Engineer: The target is a DUF2147 domain-containing protein from Flavobacteriaceae: MKKIAVYLVLSAFVSVLFPQTKADKIIGEYWTETKEGKIEIFKKDNKYFGKIMWRKDARLDTENPDENLRDRSVIGVVFMKDFVFKKDKWVGGEVYSIENGGTYSGKMWLENNDDTLKMRGYLGLSLFGKTATFTRVE

The starting design is a 66-residue minibinder: SEVIEALRRMLSIAKRMFQTINRGKTLARKHGLTEADEALSELYKAVKRVAAAALERYEEEEEAEQ

Modelled complex:
């Protein structure tokens, strides 16, 4: 009886120490709106990042302002960096666009029972931005 | 109203300034111009404060006219 009670207490204690956080709900793979690309959201050093996993049009990073990076494949590029979770959104991060080589401020949020990821990229104020839509890979 | 139009114009100018500053910072970083990049960062912050205040005032003025 005492050993069983210790195991139950230790099990509950471990569960309290390692909860699934609301911030971690963003982690996973997502399709672009047209399903011609796939991204992965991952966590590193308590921040959130996004990486290009696959594209129908596999191409080089030709629009990158750094000439030394233009010959790299866009597959594997970490194009979303340093997002932190605040007030039900992932904010404070940067988004790199392979289409025009621009770097934008970003914020992200989930919709549709966490199956839809919205990402707004902007300069200065969010009012000036555009929003991209991603859908969770099953 | 004239106030709403002035605020709209300020926000439009701020948008163009952010785009220009961003391009300038990209060039400064590419060429290792650290002092220029830092000065552009300070300008970006200042424009952002002014634009945020203008947006808040714009929203207040629009609400007051309803």
């Amino acid at each position: 009886m005492k050993k069983i009670a210790v195991y139950l207490v230790l099990s509950a204690f471990v569960s309290v120490l390692f909860p699934q956080t609301k911030a971690d709900k963003i982690i996973g793979e997502y399709w672009t709106e047209t399903k011609e690309g796939k991204i992965e959201i991952f966590k590193k050093d308590n921040k959130y990042f996004g990486k290009i996993m696959w594209r129908k049009d596999a191409r080089l990073d030709t629009e990158n302002p750094d000439e030394n990076l233009r010959d790299r494949s866009v597959i594997g590029v970490v194009f979303m960096k340093d997002f932190v979770f605040k007030k039900d959104k992932w904010v404070g991060g940067e988004v790199y666009s392979i289409e025009n080589g621009g770097t934008y401020s970003g914020k992200m949020w989930l919709e549709n029972n966490d199956d839809t990821l919205k990402m707004r990229g902007y300069l200065g104020l969010s009012l000036f931005g555009k929003t991209a839509t991603f859908t969770r890979v099953e | 109203s004239e106030v709403i139009e002035a605020l709209r114009r300020m926000l439009s100018i701020a948008k163009r300034m952010f785009q220009t500053i961003n391009r300038g910072k990209t060039l400064a970083r590419k060429h290792g111009l650290t002092e220029a990049d830092e000065a552009l960062s300070e300008l970006y912050k200042a424009v952002k404060r002014v634009a945020a205040a203008a947006l808040e005032r714009y929203e207040e003025e629009e609400e007051a006219e309803q």

How does it sit?

Analyst: All structures and binding effects here are predicted by computation, not measured in a laboratory. Two binder helices meet a largely hydrophobic target loop. From helix 1, Lys15, Phe18 and Asn22 cover target Leu123, Gly124 and Phe128. From helix 2, Tyr44 hydrogen-bonds to the backbone of target Gly124, while Ala51 and Leu55 rest on target Leu125. Farther along, binder Thr26 and Lys30 lie by target Pro65 and Arg70.

Engineer: The first mutant is F18M with N22H. Both original residues touch target Leu123, and the phenylalanine also reaches Gly124 and Phe128. What happens?

Analyst: The predicted effect is negative, and no reliable pose emerges. Losing the central aromatic ring may be the cost, but the two substitutions aren't separated. The starting design remains the template, our best so far.

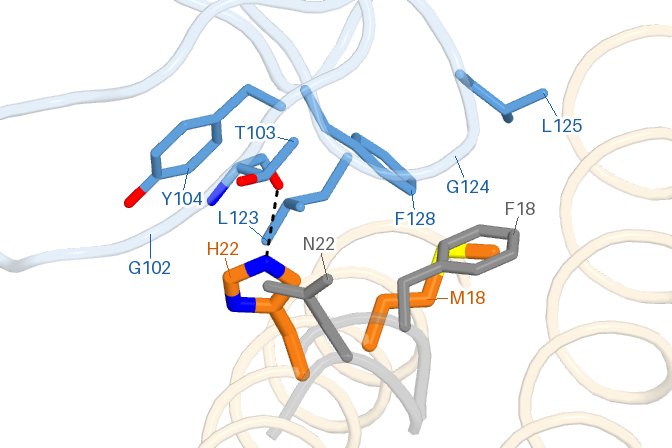
F18M and N22H, with old side chains gray, new ones orange, and target residues, including Tyr104, Leu123 and Phe128, blue. These views use one predicted model apiece and draw its polar contacts as dashes; some don't hold up in repeat predictions, and the text doesn't count them.

Engineer: What about F18H at that same loop contact, with K30T replacing the lysine near target Arg70?

Analyst: This mutant is less likely to bind, by the model, and its placement is uncertain. Histidine may be too polar for the hydrophobic patch, outweighing any relief of charge repulsion.

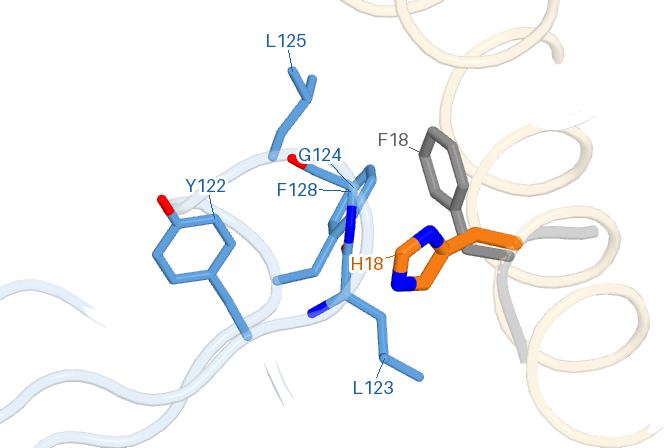
F18H, overlaid on the template's pose, beside target Leu123, Gly124 and Phe128.

Engineer: Binder Thr26 rests on target Pro65. What does T26I do?

Analyst: It is predicted to be helpful and enters the template. The isoleucine lies against target Gly101 and Gly102, where the absence of side chains probably lets it pack close to the backbone.

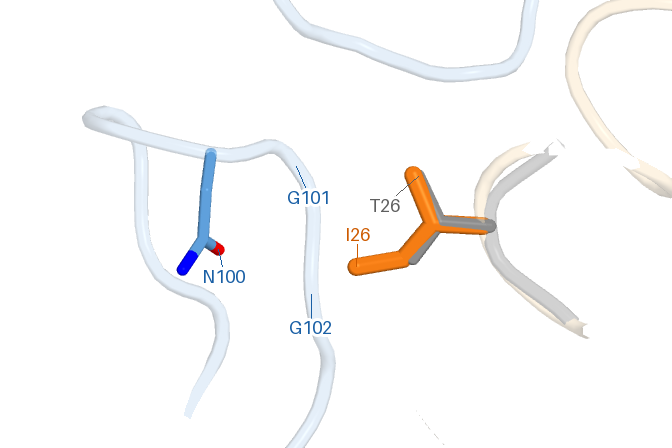
T26I near target Asn100, Gly101 and Gly102, with the old binder overlaid on the new pose.

Engineer: And A14G, where the alanine grazes target Phe128?

Analyst: That is computed to be unfavorable. Glycine keeps no lasting contact, and its flexibility may weaken helix 1.

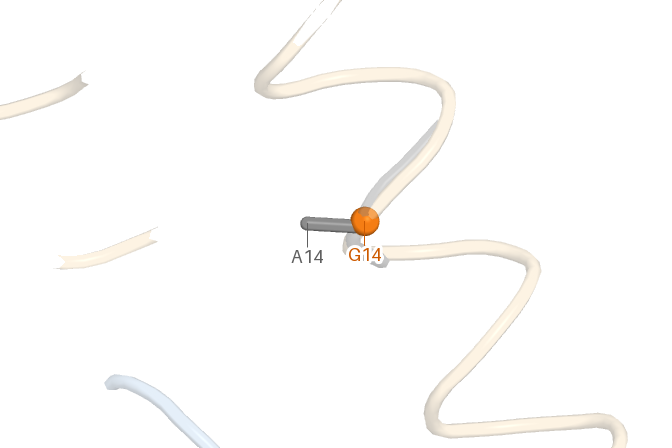
A14G, with no target residue near enough to draw.

Engineer: Next come L11M, F18L and Q19N. Binder Leu11 touches target Phe128, Phe18 spans the target loop, and Gln19 brushes target Leu123.

Analyst: The predicted effect is strongly negative, with no dependable pose. Leucine may not replace the ring's broad surface, though any of the three could contribute.

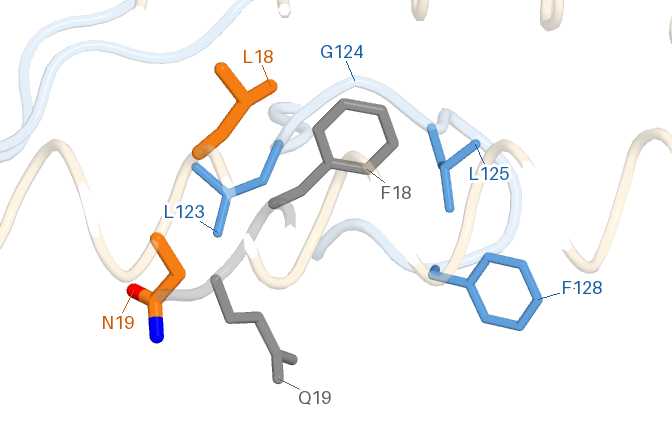
F18L and Q19N beside target Leu123, Gly124 and Phe128.

Engineer: How about L11I and K30R? The leucine meets target Phe128, while the lysine now touches target Pro65 and forms a salt bridge with Glu63.

Analyst: The pair is predicted to be harmless but no gain, so the template stays. Isoleucine preserves the hydrophobic contact. Arginine still touches target Pro65 and hydrogen-bonds to the Glu63 backbone, but repulsion from target Arg70 may offset that.

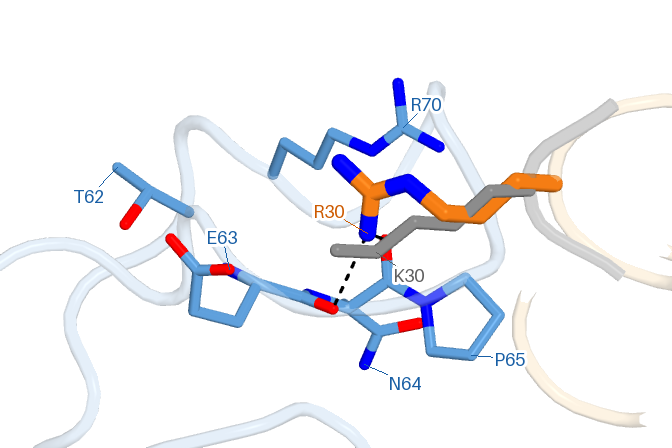
K30R near target Glu63, Pro65 and Arg70.

Engineer: Suppose F18L comes with I26T, changing the ring on the target loop and the isoleucine on target Gly101 and Gly102?

Analyst: Binding becomes much less likely, by the model, and no clear pose appears. This undoes the earlier gain at position 26 and probably thins the central packing too.

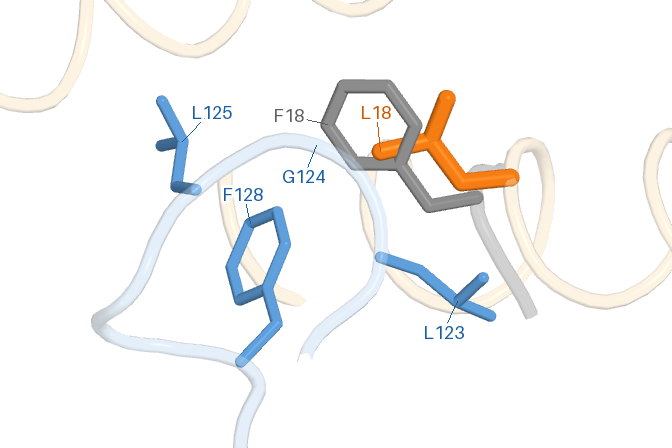
F18L beside target Leu123, Gly124, Leu125 and Phe128.

Engineer: What of R29A with K30G? The arginine skims target Pro65 and Thr103, and the lysine engages target Glu63 and Pro65.

Analyst: Together they are computed to be very unfavorable. The pose is unresolved, but glycine cannot form the salt bridge and may loosen the helix.

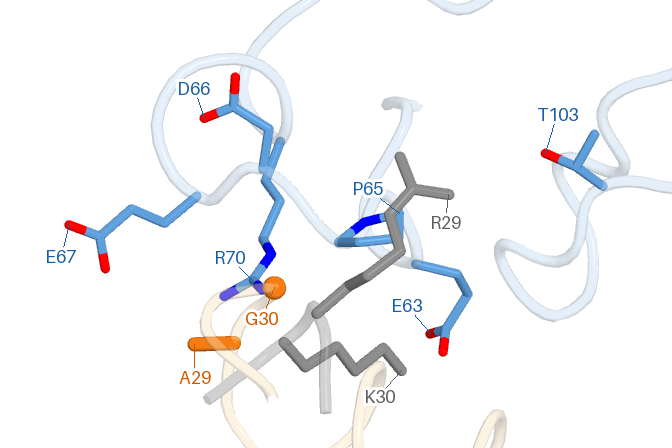
R29A and K30G, overlaid on the template's pose, near target Glu63, Pro65 and Thr103.

Engineer: Binder Lys15 lies against target Phe128. How does K15V fare?

Analyst: It is predicted to be very harmful, leaving no trustworthy placement. Short, branched valine may lack lysine's reach, and it suits helices less well.

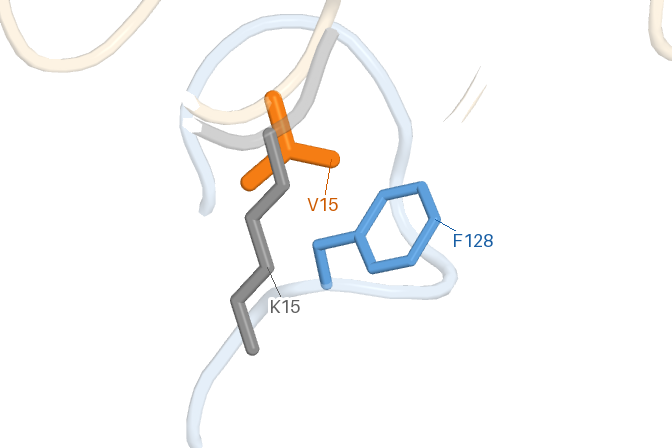
K15V beside target Phe128.

Engineer: Then take K15F at that contact, plus Y44D. The tyrosine touches target Leu123 and Gly124 and hydrogen-bonds to the latter's backbone.

Analyst: The predicted effect is sharply negative, and the binder has no settled position. Aspartate is probably too short and too charged to do the tyrosine's job, although it isn't tested alone.

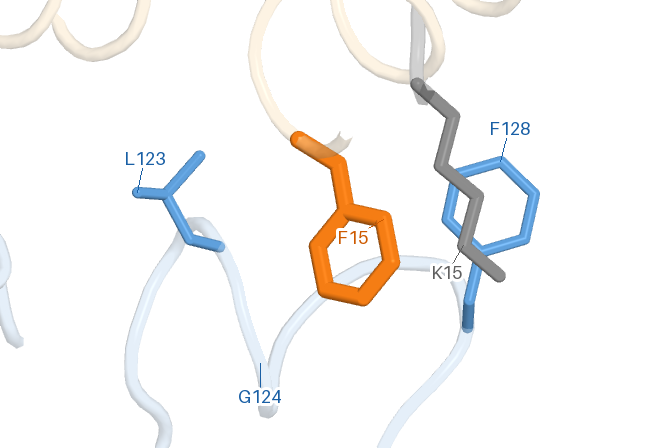
K15F near target Leu123, Gly124 and Phe128.

Engineer: And K15F with K30S, replacing the lysines on target Phe128 and on target Glu63 and Pro65?

Analyst: That is computed to be unfavorable. The new phenylalanine still meets target Phe128, but serine loses the salt bridge and only brushes target Pro65 and Arg70, which may explain the decline.

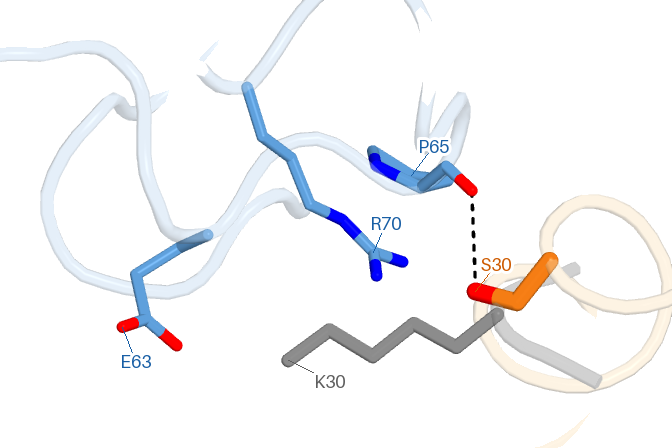
K30S near target Glu63, Pro65 and Arg70.

Engineer: What does R29I do alone, given the arginine's light contact with target Pro65 and Thr103?

Analyst: The mutant is far less likely to bind, by the model, and lacks a reliable pose. Such light contacts don't explain so large a loss.

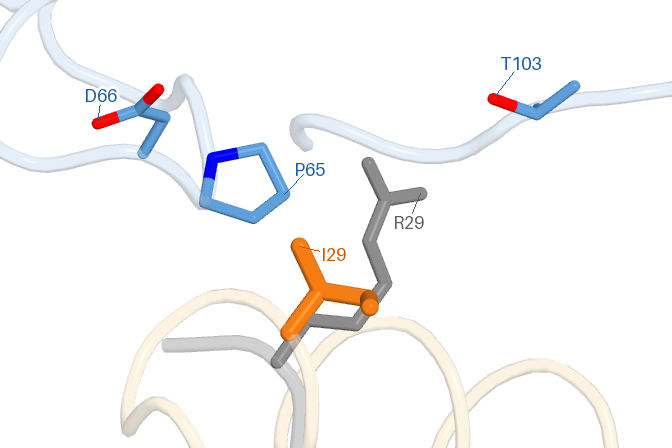
R29I, overlaid on the template's pose, near target Pro65, Asp66 and Thr103.

Engineer: Next are N22H and A53K. The asparagine touches target Leu123, and the alanine has no regular partner on the target.

Analyst: The predicted effect is positive, and both join the template. Histidine keeps target Leu123, adds Tyr104 and hydrogen-bonds to the Thr103 backbone, while the lysine makes no steady contact. That suggests histidine drives the gain, and that F18M hurt the first mutant, but neither is isolated.

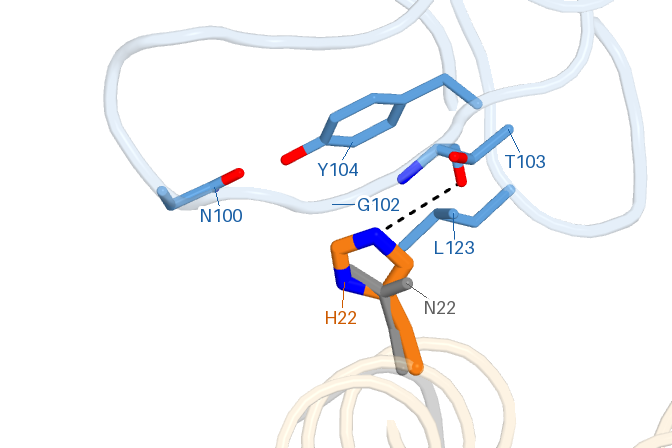
N22H beside target Thr103, Tyr104 and Leu123.

Engineer: How about R29S with K30Y? The arginine still skims target Pro65 and Thr103, and the lysine rests on that proline.

Analyst: They are predicted to be very harmful, with no convincing pose. This end of helix 1 may prefer long, positive side chains near the target's acidic residues.

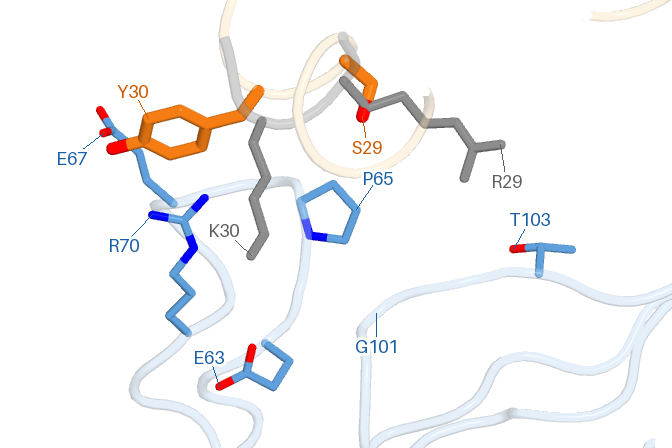
R29S and K30Y, overlaid on the template's pose, near target Glu63, Pro65 and Arg70.

Engineer: Binder Ala51 sits against target Leu125. What about A51N?

Analyst: It is computed to be highly unfavorable, and the placement becomes uncertain. A larger, polar amide probably fits poorly against the leucine.

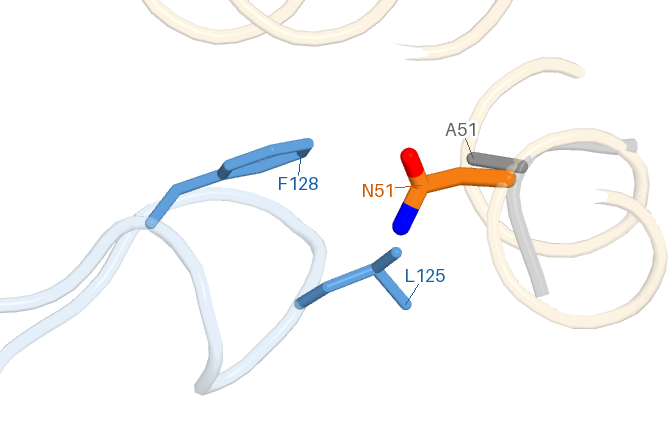
A51N, overlaid on the template's pose, beside target Leu125 and Phe128.

Engineer: And Q19N with I26F? The glutamine grazes target Leu123, and the isoleucine lies on target Gly102.

Analyst: Here the predicted effect is negative. Asparagine keeps the faint contact, while phenylalanine meets target Pro65 and Gly101 instead of Gly102. The ring may be too bulky for isoleucine's spot.

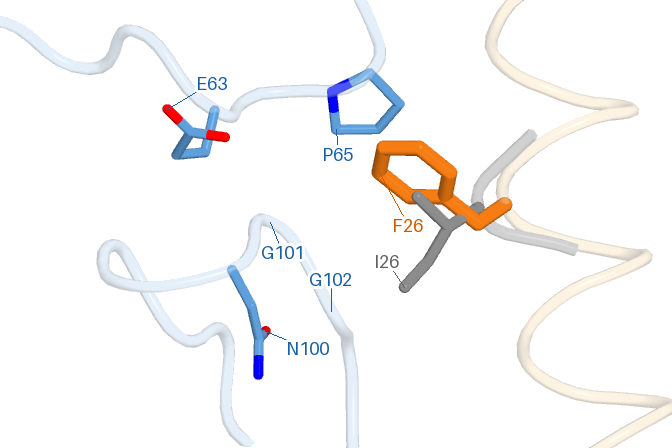
I26F near target Pro65, Gly101 and Gly102.

Engineer: What happens with L11W and A52Y? The leucine contacts target Phe128, and the alanine just reaches target Leu125.

Analyst: Binding is much less likely, by the model, with no well-defined pose. Two large rings may crowd the target loop, though either could be responsible.

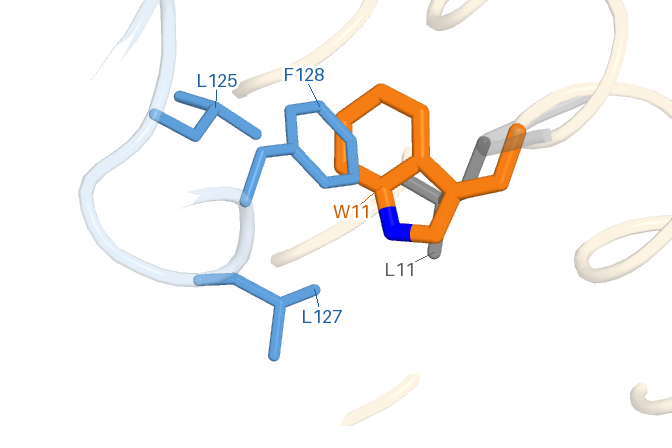
L11W, overlaid on the template's pose, near target Leu125, Leu127 and Phe128.

Engineer: Now K25I and K48R. Binder Lys25 has no stable contact, and Lys48 lightly touches target Gly124 and Leu125.

Analyst: The pair is predicted to be helpful and is carried forward. Arginine settles against target Gly124, plausibly covering the loop better. Isoleucine gains no steady contact, though an indirect contribution is possible.

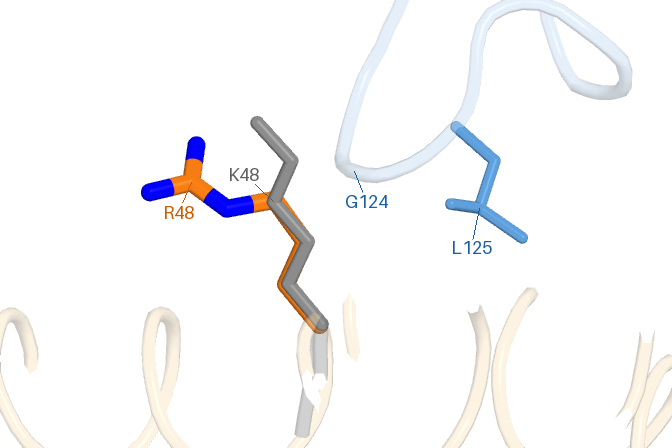
K48R beside target Gly124 and Leu125.

Engineer: What about A14L, R29K and K30R? The alanine now has no steady contact, both basic residues touch target Pro65, and the lysine forms a salt bridge with target Glu63.

Analyst: This mutant is computed to be favorable and becomes the template. Binder Leu14 grazes target Phe128, and binder Lys29 brushes target Pro65. Binder Arg30 hydrogen-bonds to the backbone of target Glu63, near target Arg70. Since K30R with L11I was neutral, the other two substitutions may matter more, but their faint contacts leave the reason unclear.

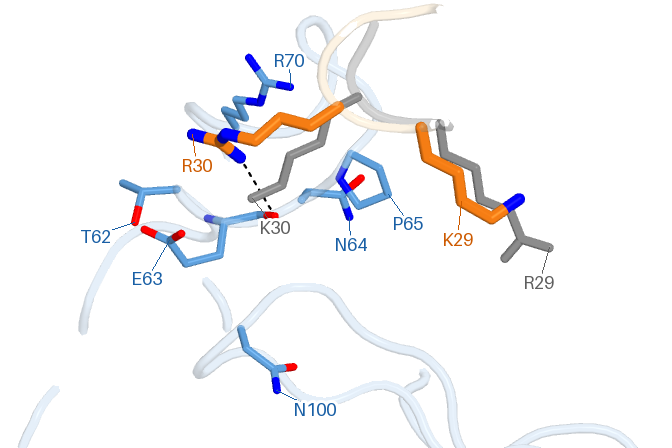
R29K and K30R near target Glu63, Pro65 and Arg70.

Engineer: Which design comes out best overall?

Analyst: That last mutant, which by the model is far more likely to bind than the start and has a confidently predicted interface. It carries A14L, N22H, K25I, T26I, R29K, K30R, K48R and A53K: SEVIEALRRMLSILKRMFQTIHRGIILAKRHGLTEADEALSELYKAVRRVAAKALERYEEEEEAEQ

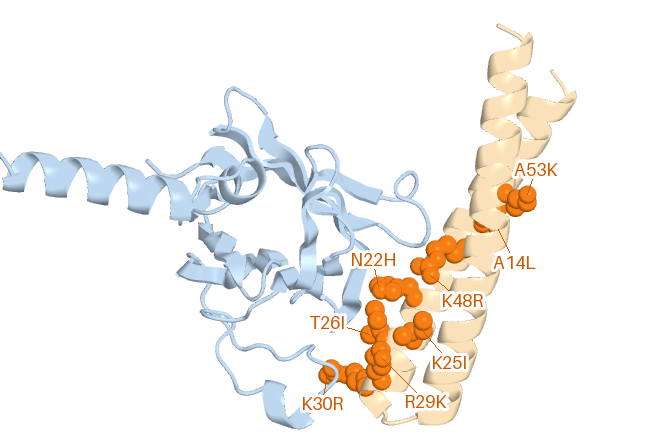
The whole final complex, with the target pale blue, the binder pale orange and side chains that differ from the start as orange spheres.

Engineer: So what does this target want from a binder?

Analyst: The predictions favor close cover of the target loop from Leu123 to Phe128. On the binder, that means aromatic Phe18, a medium aliphatic residue at 11, long side chains at 15 and 48, Tyr44 with its backbone hydrogen bond, and small Ala51 beside hydrophobic Leu55. They also favor binder His22 and Ile26 along the target strand from Gly102 to Tyr104, and lysine or arginine at binder positions 29 and 30.

On the binder, they disfavor glycine at 14, valine at 15, isoleucine at 29 and asparagine at 51. With less certainty, because those substitutions come in groups, they argue against replacing Phe18 or Tyr44, removing the charge at 30, or adding bulky rings at 11, 26 or 52.